Interviewer: The target is a bacterial ferritin family protein: MTESKSLEIIKHAILLERRGRAFYRKVSEQTEDSAVREFFEMMAGEENKHISVLSEQYNLLQKEGHFSSAFSDISDTGATITEALSNEIKEKISAASYESAAISAAIGFEENAVKLYSSRADETEDPEEKKIYTWLANWERQHSKMLVEIDKALVETIWMDNKFWPF

The starting minibinder is: MSSSESEEDEIAEELETFFEMDFKDIIARVVDKLRRGGFSDGTIEAVIEFFQEIIEDIEEELEEVEELFDEDDQ

Predicted starting complex, target first:
């Protein structure tokens, strides 16, 4: 029965998104710079949107036996404001603290989310389920791209300031 | 052929193992990156404690979601 597998994957996708939200919220609470804090709050808000979509699909699949990509949010291109913030904060994130560690960890979380959603989108034969997980995978790729660019800026700052070469 | 409870349990266990192993692996790689970047042991310990707090928050989220899914089944 593919319906039971789909329900279990949605449950774990919701847990994955809640993990990301908890992570971004905790980072934002520890961040003093208002622009950097806002960036992490926006990232947490985007994870909330994913949770909402997945919860709607869970209920729909459980009660009516199908997925639907007809919800209004699937037409959105994603986080344009969040992307603009990511470019602004590259110079503001402290290279020497948990913010650098947080960016590195976030990349790992986002790449794992991309793997989960891409793998399910490739595996499923349900075209509606495929659209939903493809949309989520693309959104999380945008997150990964933004974070990797911030990480590159931090690594260059650490190298130049400290004259240190990692082995 | 209908799905069995053992198949659903196997999938759930695989996904939970994936989350736990990936999180520990991510932390280990971040700590290793910080050491190579010249961060002090004190800073690294603070980062580890920060991640441990996040693990606790995640465990609470997991329990809440499991309770919600069980209520929906009733």
């Amino acid at each position: 029965m593919t319906e039971s597998k789909s329900l279990e994957i949605i449950k774990h996708a919701i847990l994955l998104e809640r993990r990301g939200r908890a992570f971004y919220r905790k980072v934002s609470e520890q961040t003093e710079d208002s622009a950097v804090r806002e960036f992490f709050e926006m990232m947490a808000g985007e994870e909330n949107k994913h949770i909402s979509v997945l919860s709607e699909q869970y209920n729909l699949l459980q009660k009516e036996g199908h997925f639907s990509s007809a919800f209004s949010d699937i037409s959105d291109t994603g986080a344009t404001i969040t992307e603009a913030l990511s470019n602004e904060i590259k110079e503001k994130i402290s290279a020497a603290s948990y913010e650098s560690a947080a960016i590195s960890a976030a990349i790992g979380f986002e790449e794992n989310a991309v793997k989960l959603y891409s793998s399910r989108a490739d595996e499923t034969e349900d075209p509606e389920e495929k659209k939903i997980y493809t949309w989520l995978a693309n959104w999380e790729r945008q997150h990964s791209k933004m974070l990797v660019e911030i990480d590159k800026a931090l690594v260059e700052t650490i190298w130049m300031d400290n004259k240190f070469w990692p082995f | 052929m209908s799905s069995s409870e053992s198949e659903e349990d196997e999938i759930a266990e695989e996904l939970e193992t994936f989350f736990e192993m990936d999180f520990k692996d991510i932390i280990a790689r971040v700590v290793d990156k910080l050491r190579r970047g010249g961060f002090s042991d004190g800073t690294i310990e603070a980062v580890i404690e920060f991640f441990q707090e996040i693990i606790e928050d995640i465990e609470e989220e997991l329990e809440e979601v499991e309770e919600l899914f069980d209520e929906d089944d009733q």

Designer: All structures and binding changes here are computed predictions, unconfirmed by measurement.

Interviewer: The first step mutates the binder with Ala12Leu, Ile58Asp and Asp72Lys. What happens?

Designer: It scores below the start, with no reliable pose. Ile58 originally rests against target Arg19, whereas Ala12 and Asp72 make little contact. Losing that nonpolar packing may hurt, but the mutations cannot be separated.

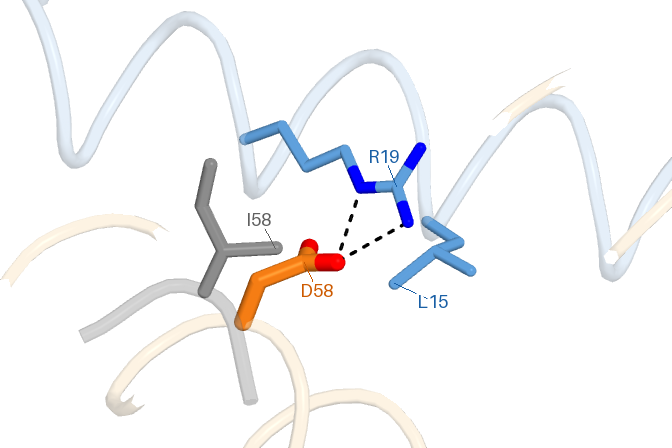
Ile58Asp near target Leu15 and Arg19, with the old side chain gray, the new one orange and target residues blue. The close-ups each come from a single predicted structure, whose polar contacts are dashed; some don't hold up in repeat predictions, and the text doesn't count them.

Interviewer: What about Leu34Val, Ile58Met and Phe69Leu?

Designer: The score is about level, so the start remains the current lead. In a shifted pose, Met58 keeps target Arg19 and reaches Phe109. Leu69 holds target Lys11 and Tyr58 but loses Ile14, and Val34 has no steady partner. Gains and losses may cancel.

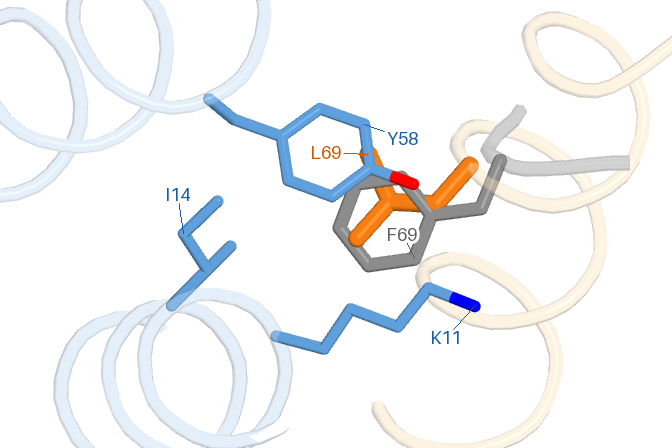
Phe69Leu beside target Lys11, Ile14 and Tyr58.

Interviewer: And Glu16Gln, Val30Trp and Glu61Lys?

Designer: That design is predicted to bind far more weakly, and its placement is uncertain. Val30 sits against the target's small Ala101, Ser104 and Ala105, where tryptophan probably lacks room. Lys61 would put positive charge where glutamate pairs with target Arg18 and Arg21. Either could be responsible.

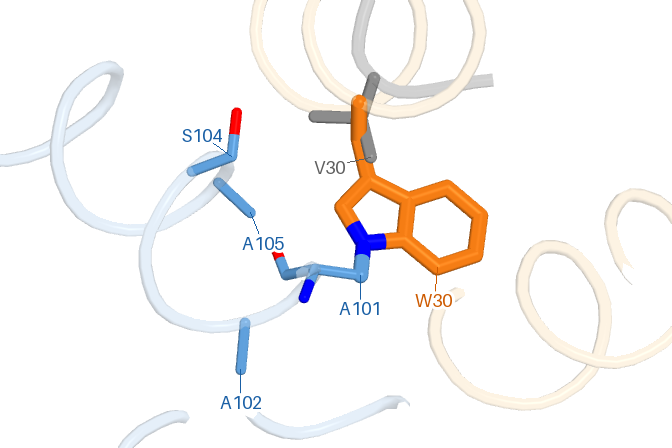
Val30Trp by target Ala101, Ala102, Ser104 and Ala105.

Interviewer: How do Lys33Tyr, Arg36Phe and Leu62Val fare?

Designer: They are predicted to diminish binding, leaving no dependable pose. Tyrosine cannot reproduce Lys33's salt bridge to target Asp151, and valine may fall short of target Leu15, which Leu62 covers. Arg36 only grazes the target.

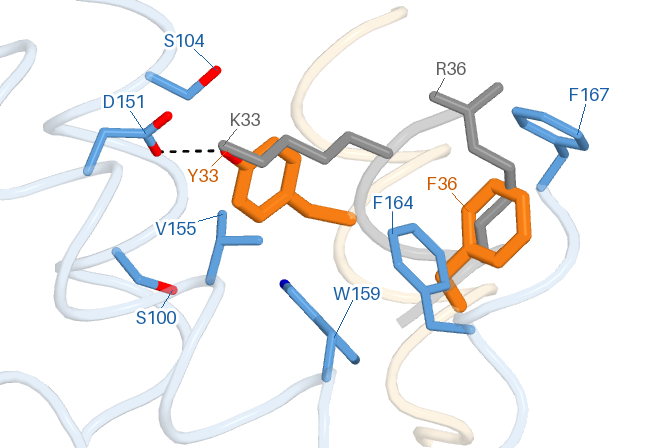
Lys33Tyr and Arg36Phe near target Ser104, Asp151 and Phe167.

Interviewer: Next come Leu15Phe, Gly37Arg and Asp72Ala.

Designer: This scores above the start and becomes the current lead. The pose shifts, and Arg37, replacing a glycine without steady contacts, pairs with target Asp151 and lies against Ile158. That plausibly helps, though it is not tested alone. Phe15 loses leucine's contact with target His12, and Ala72 stays peripheral.

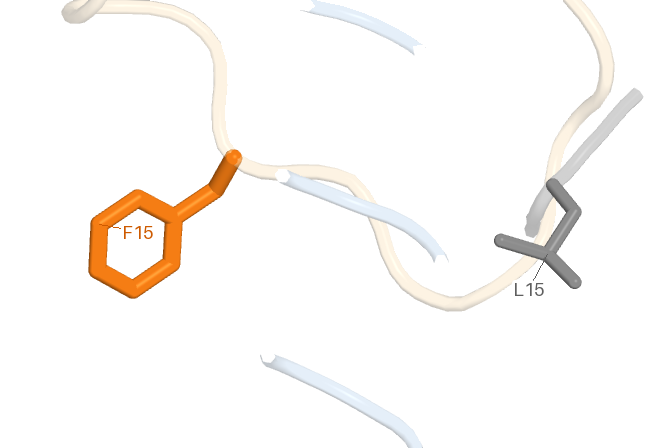
Leu15Phe, with the old binder laid onto the new pose.

Interviewer: What does Asp22Glu do?

Designer: Predicted binding is essentially unchanged, so it is not kept. In the current lead, Asp22 only brushes target Arg19. The longer glutamate forms a salt bridge there and hydrogen-bonds to Asn112. Binder Glu8 also nears the target's Glu8, and repulsion may offset the benefit.

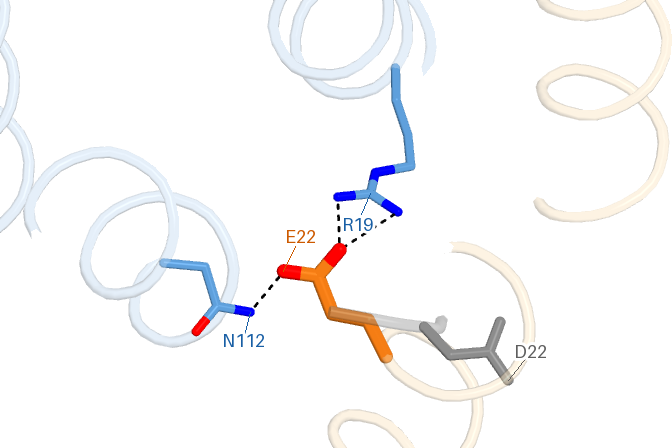
Asp22Glu with target Arg19 and Asn112.

Interviewer: And Phe39Leu with Glu61Phe?

Designer: The pair scores below the current lead. Phe61 still meets target Ala22 but gives up the salt bridges to Arg18 and Arg21. In the binder's loop, Phe39 lies against target Ser97, while leucine just skims Ala96. Both losses could matter.

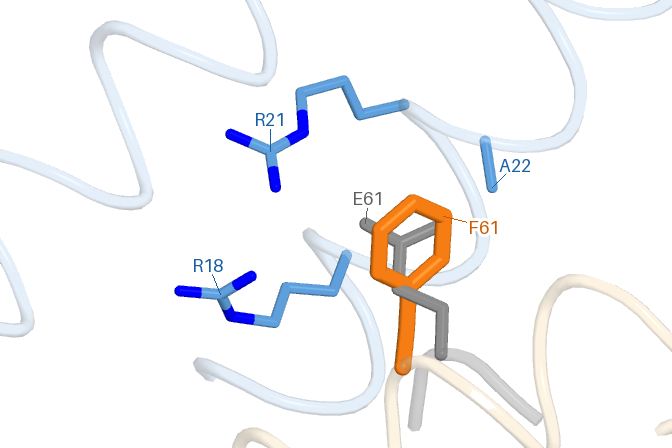
Glu61Phe near target Arg18, Arg21 and Ala22.

Interviewer: Now Phe19Val, Asp22Glu and Asp73Glu?

Designer: Together they are predicted to boost binding, and all are carried forward. Glu22 again engages target Arg19 and Asn112, and also Phe109. Glu73 trades a hydrogen bond to target Gln62 for one to Tyr58 and a salt bridge to Lys11. Neither residue at binder position 19 has steady contacts. Since Asp22Glu alone is neutral, the gain probably involves its companions.

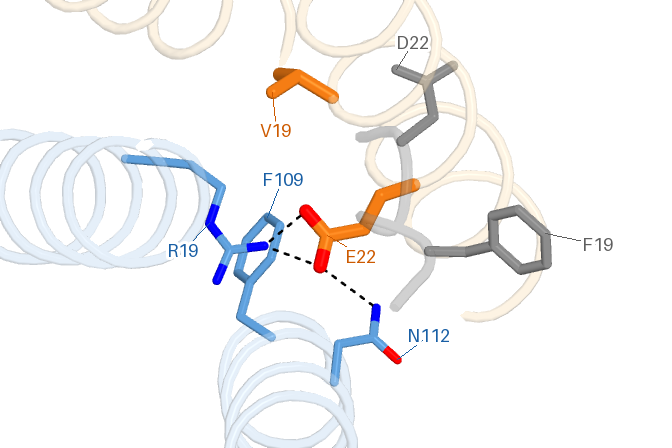
Asp22Glu and Phe19Val with target Arg19, Phe109 and Asn112.

Interviewer: What about Ile54Leu?

Designer: It scores about the same and is set aside. Both side chains lie against target Phe23 and Lys26, consistent with a site that accepts either nonpolar shape.

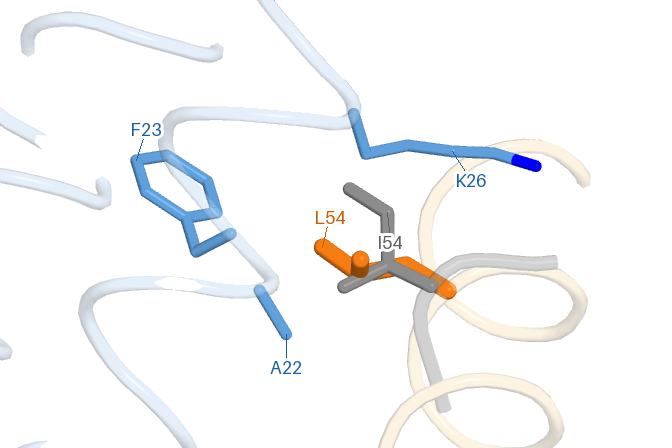
Ile54Leu beside target Ala22, Phe23 and Lys26.

Interviewer: And Glu22Tyr with Glu61Tyr?

Designer: The design scores far below the current lead. Tyr22 packs against target Leu16, Phe109 and Asn112, and Tyr61 hydrogen-bonds to Arg18, but the glutamates' salt bridges to Arg18, Arg19 and Arg21 vanish. Although binder Glu59 picks up Arg19, neutral rings seem poor substitutes beside these arginines.

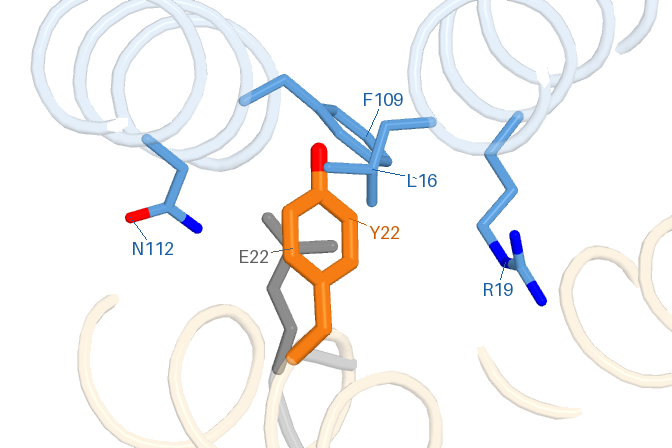
Glu22Tyr among target Leu16, Arg19, Phe109 and Asn112.

Interviewer: What follows from Val65Leu?

Designer: The design is predicted to bind more tightly and takes over as the current lead. Valine in the second helix touches target Leu15 and Arg18; leucine keeps both and extends to Ile14. Its longer nonpolar side chain likely fills this patch better.

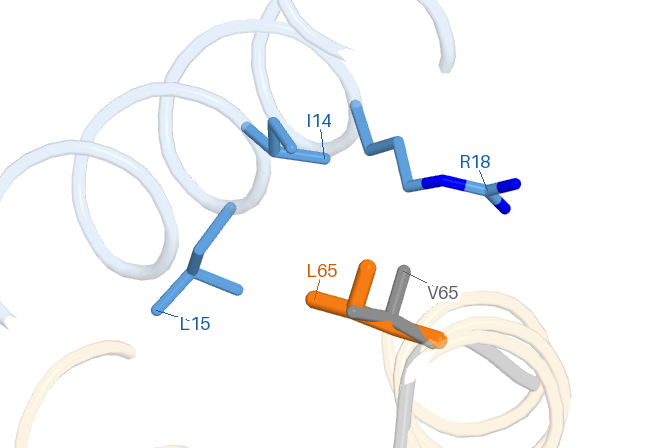
Val65Leu against target Ile14, Leu15 and Arg18.

Interviewer: Then Glu22Lys, Leu34Met and Leu62Phe?

Designer: They are predicted to diminish binding sharply, and no trustworthy pose emerges. Lys22 reverses the charge that pairs with target Arg19, making it a likely suspect. Phe62 might also crowd target Leu15, and Met34 replaces a leucine that makes only faint contact.

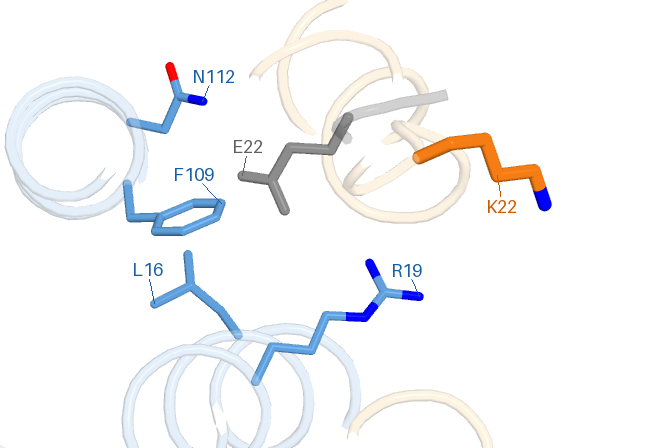
Glu22Lys near target Leu16, Arg19, Phe109 and Asn112.

Interviewer: How about Thr43Ser and Ala72Asn?

Designer: The score hardly moves, and the current lead stays. Ser43 loosens threonine's contact with target Ser97, and Asn72 loosens alanine's with Tyr58. New packing by binder Leu34 and Phe39 against target Ser100 may compensate.

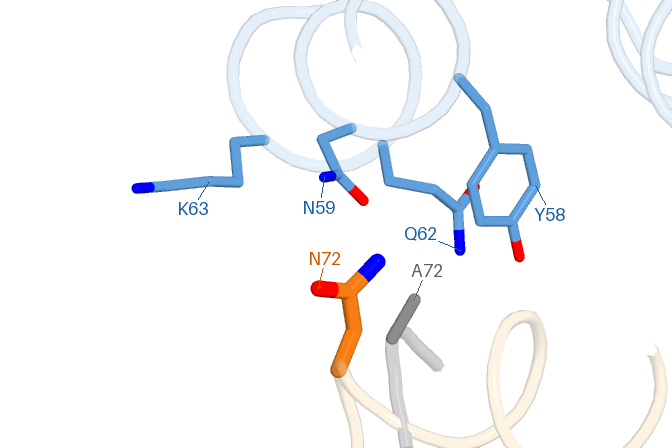
Ala72Asn near target Tyr58, Asn59, Gln62 and Lys63.

Interviewer: And Ala46Phe, Val47Phe and Glu53Met?

Designer: This variant is predicted to bind more weakly. Phe46 gains packing against target Tyr98, but Phe47 keeps only Ala101, losing Ser97, and binder Val30 and Phe51 lose Ala101. The added bulk may hold the helices off this surface. Position 53 makes slight contact either way.

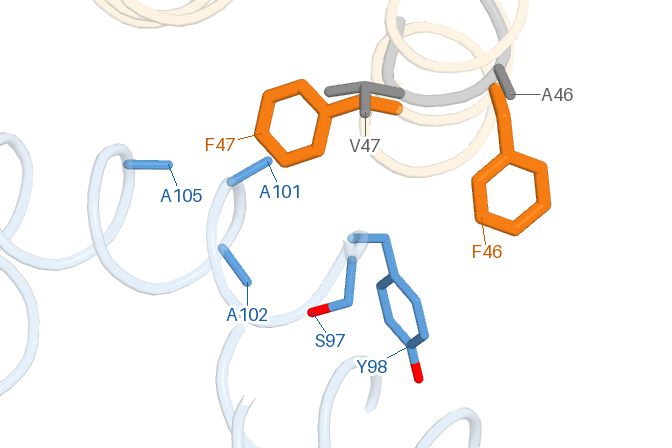
Val47Phe and Ala46Phe by target Ser97, Tyr98 and Ala101.

Interviewer: What happens with Phe50Val and Glu64Phe?

Designer: They score below the current lead. Phe50 spans target Lys26, Val27, Gln30 and Tyr98, whereas the smaller valine reaches only Phe23 and Lys26 in a shifted pose. Phe64 forfeits a salt bridge to target Arg18 and finds no steady replacement. Either loss could explain it.

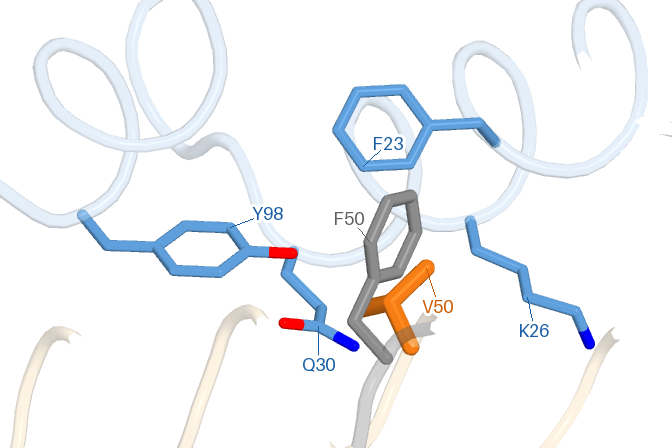
Phe50Val near target Phe23, Lys26, Gln30 and Tyr98, with the old binder laid onto the new pose.

Interviewer: And Leu68Glu?

Designer: Predicted binding stays about even, so it is dropped. Glutamate turns a glancing contact with target Arg18 into a salt bridge. Binder Glu61 and Glu64 already serve that arginine, so another acid may add little.

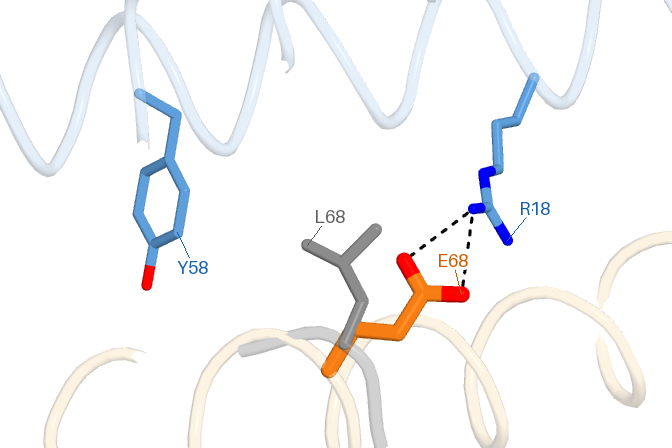
Leu68Glu with target Arg18 and Tyr58.

Interviewer: What about Ile54Leu with Ile58Val?

Designer: The combination scores above the current lead and is kept. Leu54 adds target Ala22 to Phe23 and Lys26, while Val58 still rests on Arg19. Ile54Leu alone is neutral in an earlier design, so the smaller neighbor may let it settle better. Binder Val47 and Phe51 lose some packing, however, and the contacts do not fully explain the gain.

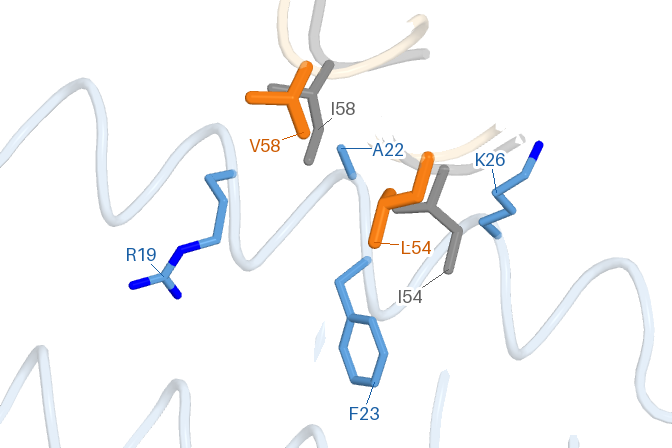
Ile54Leu and Ile58Val with target Arg19, Ala22, Phe23 and Lys26.

Interviewer: Which design is best overall?

Designer: That last one, which scores far above the start and has a confidently modelled interface. It carries Leu15Phe, Phe19Val, Asp22Glu, Gly37Arg, Ile54Leu, Ile58Val, Val65Leu, Asp72Ala and Asp73Glu.

Its sequence is: MSSSESEEDEIAEEFETFVEMEFKDIIARVVDKLRRRGFSDGTIEAVIEFFQELIEDVEEELEELEELFDEAEQ

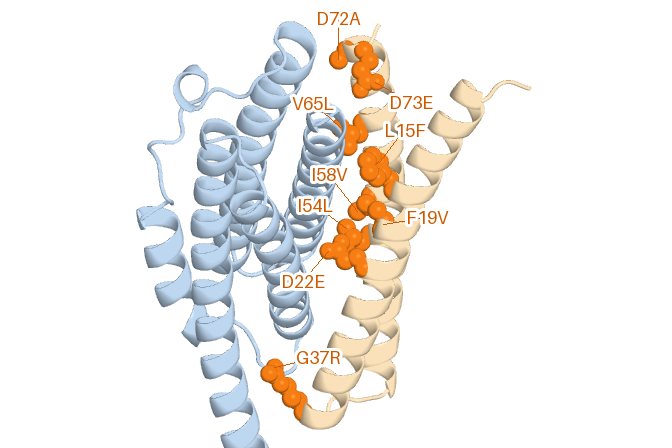
The whole final complex, with the target pale blue, the binder pale orange and side chains that differ from the start as orange spheres.

Interviewer: What does this target want from a binder?

Designer: The predictions favor two helices with closely fitted nonpolar side chains and complementary charges. Binder Ile26, Val30, Val47 and Phe51 cover the target stretch from Ala101 to Phe109. Phe50 spreads across target Val27 and Tyr98, with Leu54 and Val58 further along and Phe39 on the Ala95 loop. Leucine at binder position 65, reaching target Ile14, is the only gain traced to a single mutation.

For charge, they favor acids at binder positions 22, 61, 64 and 73, facing target Arg19, Arg18, Arg21 and Lys11, and bases at 33 and 37, facing Asp151.

They disfavor lysine or aromatics at binder positions 22 and 61, large rings at 30 and 47, and shrinking Phe50, though each warning rests on combined mutations. An extra salt bridge alone does not necessarily improve predicted binding.